Scientist: The target is glycine cleavage system H protein: MARVNLFFSKDHEWLRVEGDIAVVGITDYAQHELGDVVYVDLPPVGKELKKGDSGANIESVKAVSDVYAPVSGKIVEVNQNLSNTPVLINQEPFAAGWIFKISMTQTSELQELMDEKKYDEYLKGIAGE

The starting design is a 63-residue minibinder: SDDEVERFYRAFLRAFRRARGNSERILRILARYFRRQRRQFPGNPRAIRRLRRLMIRAYRRLR

Where do they meet?

Colleague: Binder helix 2 lies across the target's strand residues V38, Y39 and E59, reaching loop residue D36 and helical residues S83, N84 and P86. Helix 3 meets target E59, S60 and V61. All structures and binding changes here are computed, with no measurement to confirm them.

Scientist: With the starting design as the baseline, the first trial is Y59M. The binder's tyrosine rests against target V61. What happens?

Colleague: Predicted affinity falls sharply, and no reliable pose emerges. A flexible methionine may cover that loop valine less well than a broad ring.

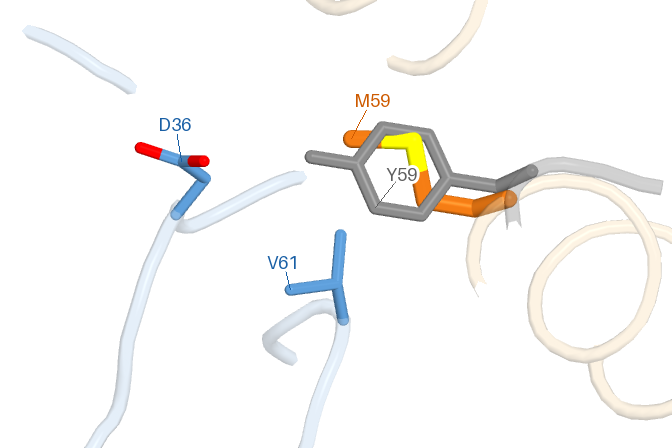
Y59M near target D36 and V61, with the old side chain gray, the new one orange and target residues blue. Throughout, dashed lines are the polar contacts of just the one model drawn; the text counts only contacts that most of the models share.

Scientist: What about A31V with R38W? Binder A31 touches target P86, while R38 lies against target Y39 and forms a salt bridge with E59.

Colleague: That is a far poorer predicted binder, with an uncertain placement. Tryptophan cannot keep the salt bridge, which may matter, but this trial doesn't separate the replacements.

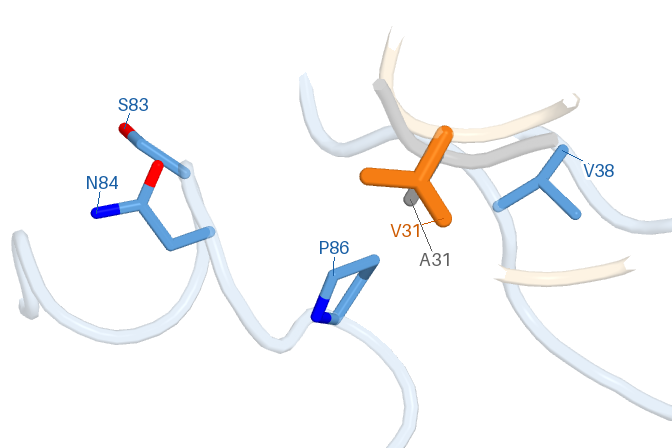
A31V near target V38, S83, N84 and P86.

Scientist: On helix 3, R52 pairs with target E59 and hydrogen-bonds to the S60 backbone. How does R52Y fare?

Colleague: The predicted effect is strongly negative. The new contacts are unresolved, but tyrosine lacks the positive charge that presumably suits the glutamate.

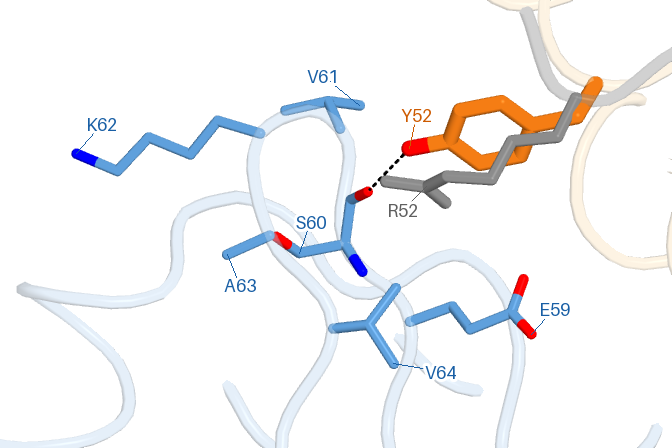
R52Y beside target E59 through V64.

Scientist: And R35K, on helix 2? The arginine hydrogen-bonds to the target's S83 backbone and to N84, which it also leans on.

Colleague: Predicted affinity rises, and R35K joins the baseline. Lysine still hydrogen-bonds to target S83 and N84, without the packing against N84. Its compact charged tip may fit this polar spot more easily, though the contacts alone don't explain the gain.

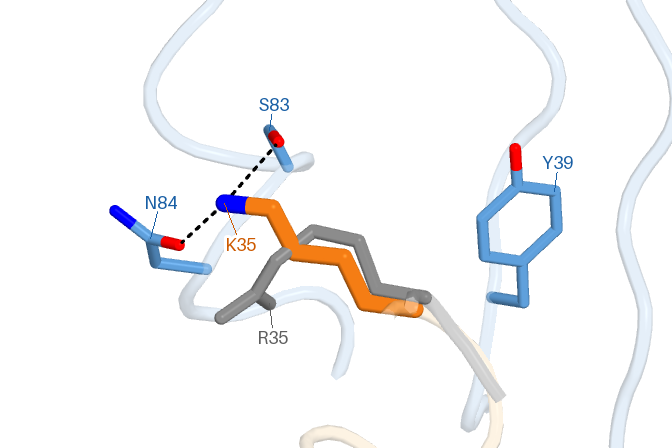
R35K with target Y39, S83 and N84.

Scientist: Binder F34 sits against target V38, Y39 and E59. What does F34M do?

Colleague: It is predicted to destabilize the complex. Methionine keeps target V38 and Y39 but misses E59. Binder A31 gains contact with target V38, while R52 loses the baseline's contact with target V64. The ring probably fills this space more completely.

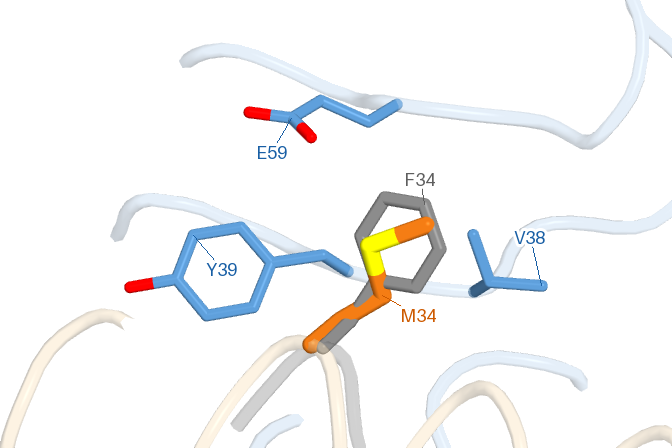
F34M against target V38, Y39 and E59.

Scientist: And F34R, replacing the same ring?

Colleague: Predicted affinity drops steeply, leaving no dependable pose. Although target E59 is nearby, burying a charge against V38 and Y39 is probably costly.

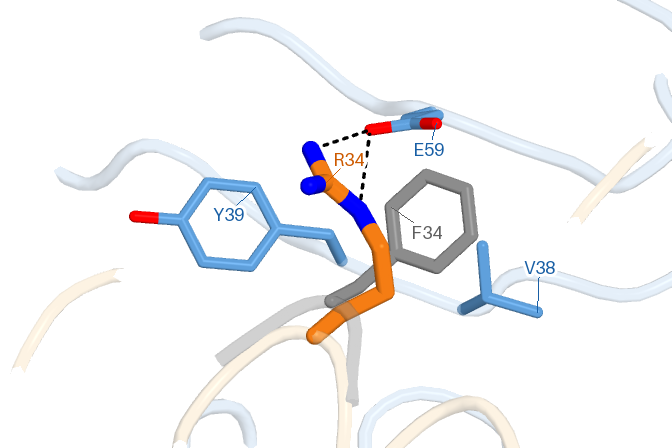
F34R near target V38, Y39 and E59.

Scientist: Next is A31Y, at the binder alanine touching target P86.

Colleague: It is a much poorer predicted binder and cannot be placed with confidence. Tyrosine is probably too large for the gap between helix 2 and the target.

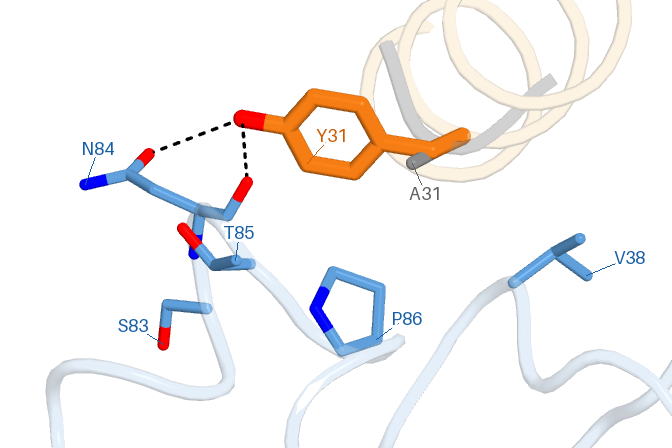
A31Y beside target V38 and S83 through P86.

Scientist: Suppose F34K comes with K35H. The ring covers target V38, Y39 and E59, and the existing lysine bonds to target S83 and N84.

Colleague: Together they are predicted to destabilize the complex greatly, and its geometry is uncertain. Lysine brings charge to a nonpolar patch, while histidine has less reach than the residue it replaces. Either could be responsible.

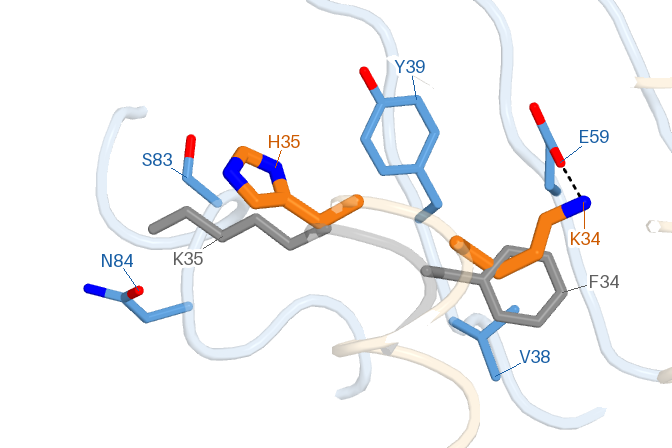
F34K and K35H with target V38, Y39, E59, S83 and N84.

Scientist: In the baseline, binder R52 contacts target E59, the S60 backbone and V64. What about R52K?

Colleague: Predicted affinity falls a long way. Lysine keeps the salt bridge to target E59 but loses S60 and V64. Binder F34 also loses target E59, while A31 gains target V38. Charge alone seems insufficient: arginine's flat, branched tip can pair, donate hydrogen bonds and pack at once.

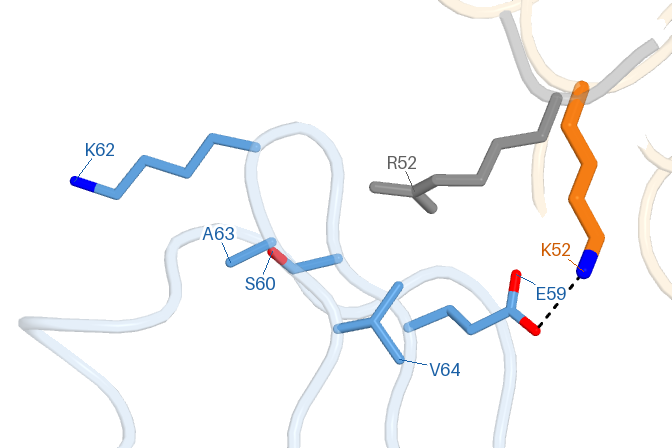
R52K near target E59, S60 and V64.

Scientist: How does F34Y do, at the ring lying on target V38, Y39 and E59?

Colleague: The predicted effect is large and negative, with no trustworthy pose. Only a hydroxyl is added, so perhaps it has no room, or is buried without a partner.

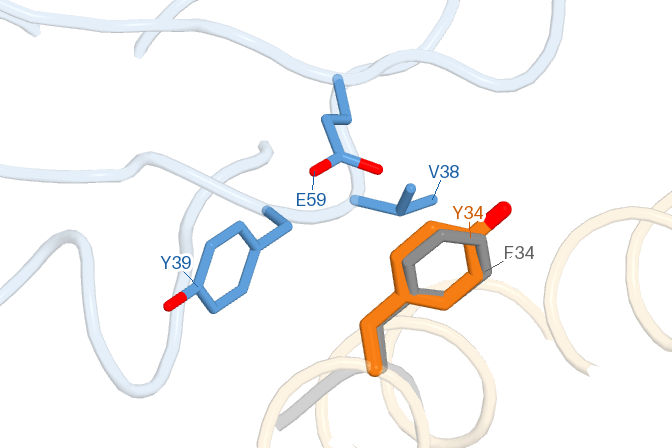
F34Y beside target V38, Y39 and E59.

Scientist: L27, on helix 2, touches the target's loop at D36. What follows from L27Q?

Colleague: It is a poorer predicted binder. Glutamine hydrogen-bonds to target D36 and touches V87. Binder Y59 also bonds to target D36, and R52 gains packing against target E59 but loses V64. The new hydrogen bonds may not repay the cost of stripping water from polar groups.

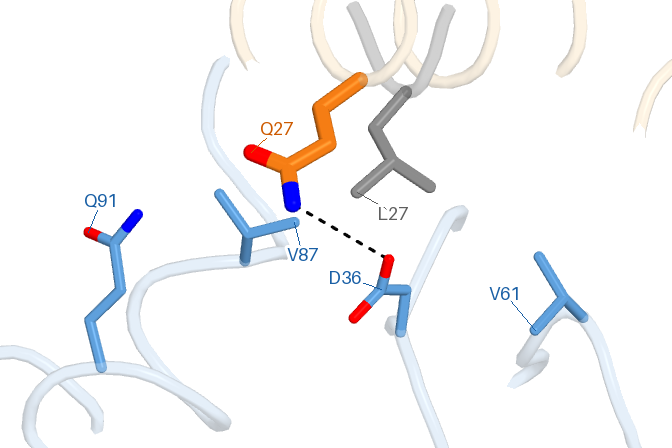
L27Q with target D36, V61, V87 and Q91.

Scientist: And R52L, at the arginine that meets target E59, S60 and V64?

Colleague: Predicted affinity falls heavily, and the binding arrangement is unclear. Leucine can supply neither the salt bridge nor the backbone hydrogen bond, which likely explains it.

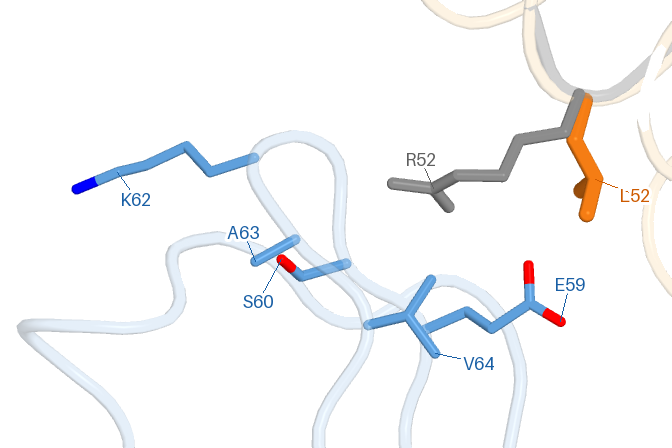
R52L laid onto the earlier design's pose, near target E59, S60 and V64.

Scientist: What about Y59D with R60Q, both on helix 3? The tyrosine rests on target V61, and the arginine only grazes target V61 and K62.

Colleague: The pair makes a far poorer predicted binder, without a settled pose. Losing the ring would fit the Y59M result, but the pair also makes the binder less positive against an acidic site, so the cause remains open.

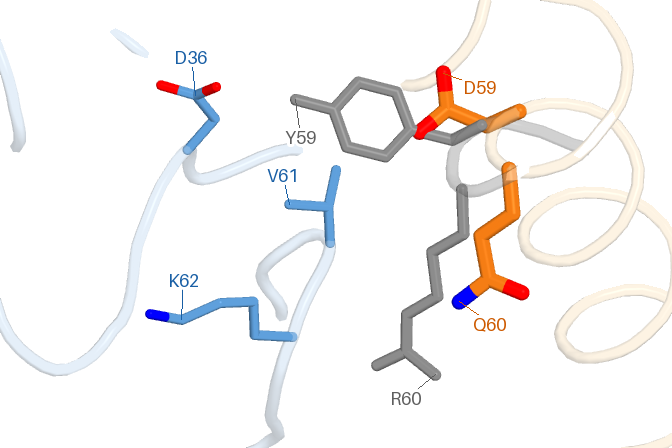
Y59D and R60Q near target D36, V61 and K62.

Scientist: Q37, on helix 2, has no consistent contact with the target. What does Q37R do?

Colleague: Predicted affinity rises sharply, and the baseline now carries Q37R alongside R35K. The new arginine forms a salt bridge with target E59, and binder K35 gains packing against target Y39. The likely benefit is added attraction to the glutamate without giving up an existing contact.

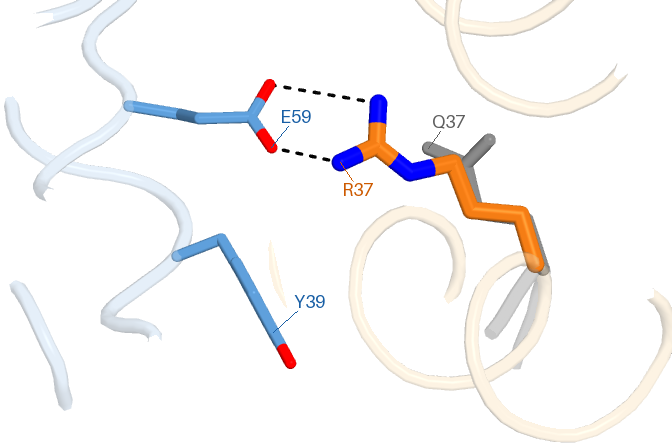
Q37R with target Y39 and E59.

Scientist: Next, I29V comes with A31V. Binder I29 makes no lasting target contact, and A31 now touches target V38 and P86.

Colleague: The predicted effect is positive, so both enter the baseline. Binder V29 stays out of the interface, while V31 touches the same target residues as alanine did. Valine may fill that nonpolar gap more snugly, though neither replacement is isolated. This also points toward R38W as the trouble in the earlier pairing with A31V, albeit on a different baseline.

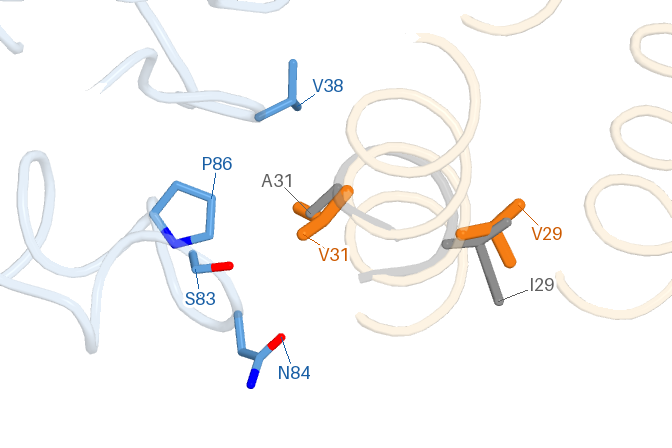
A31V and I29V, with target V38, S83, N84 and P86.

Scientist: And R38M with R52N? Both arginines form salt bridges with target E59. The first also lies on target Y39, and the second contacts target S60 and V64.

Colleague: They are predicted to destabilize the complex severely. Methionine keeps the packing on target Y39, but asparagine only brushes E59. Losing the salt bridges is a plausible cause, along with the lost contacts to target S60 and V64, though each replacement's share is unknown.

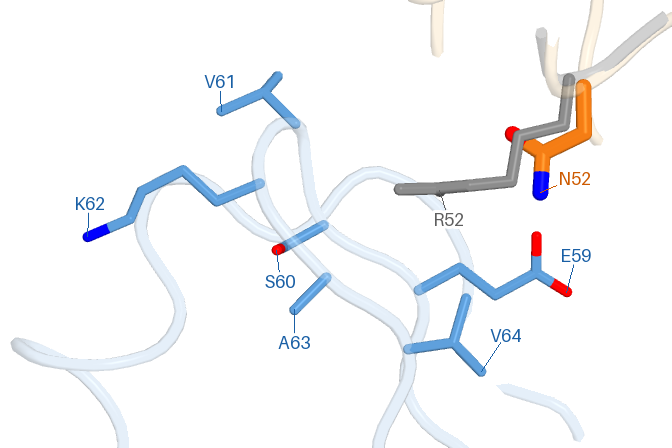
R52N beside target E59 through V64.

Scientist: Which design comes out best overall?

Colleague: The one carrying I29V, A31V, R35K and Q37R. It is a far better predicted binder than the start, with a confidently modelled interface: SDDEVERFYRAFLRAFRRARGNSERILRVLVRYFKRRRRQFPGNPRAIRRLRRLMIRAYRRLR

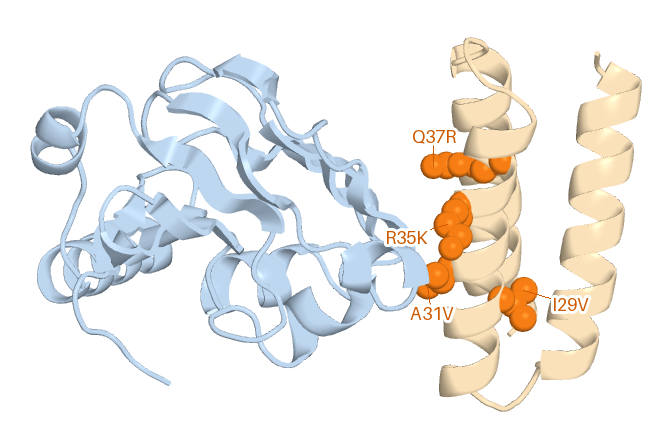
The final complex, with the target pale blue, the binder pale orange and side chains that differ from the start as orange spheres.

Scientist: So what does this target want from a binder?

Colleague: The predictions favor arginines at binder positions 37, 38 and 52, gathered around target E59. Position 52 appears to need arginine itself, which also reaches target S60 and V64. At binder position 35, lysine is preferred to arginine for meeting target S83 and N84.

Beside these polar contacts, they favor closely fitted packing: binder F34 on target V38 and Y39, a small nonpolar residue at 31 against target P86, L27 by target D36, and Y59 on target V61. Binder L30 and I56 also cover target V38 and V61 respectively, though no trial varies them.

The predictions argue against a bulky ring at binder position 31, glutamine at 27, and a flexible, charged or hydroxyl-bearing substitute for F34. They also discourage giving up the ring at 59 or the arginines facing target E59.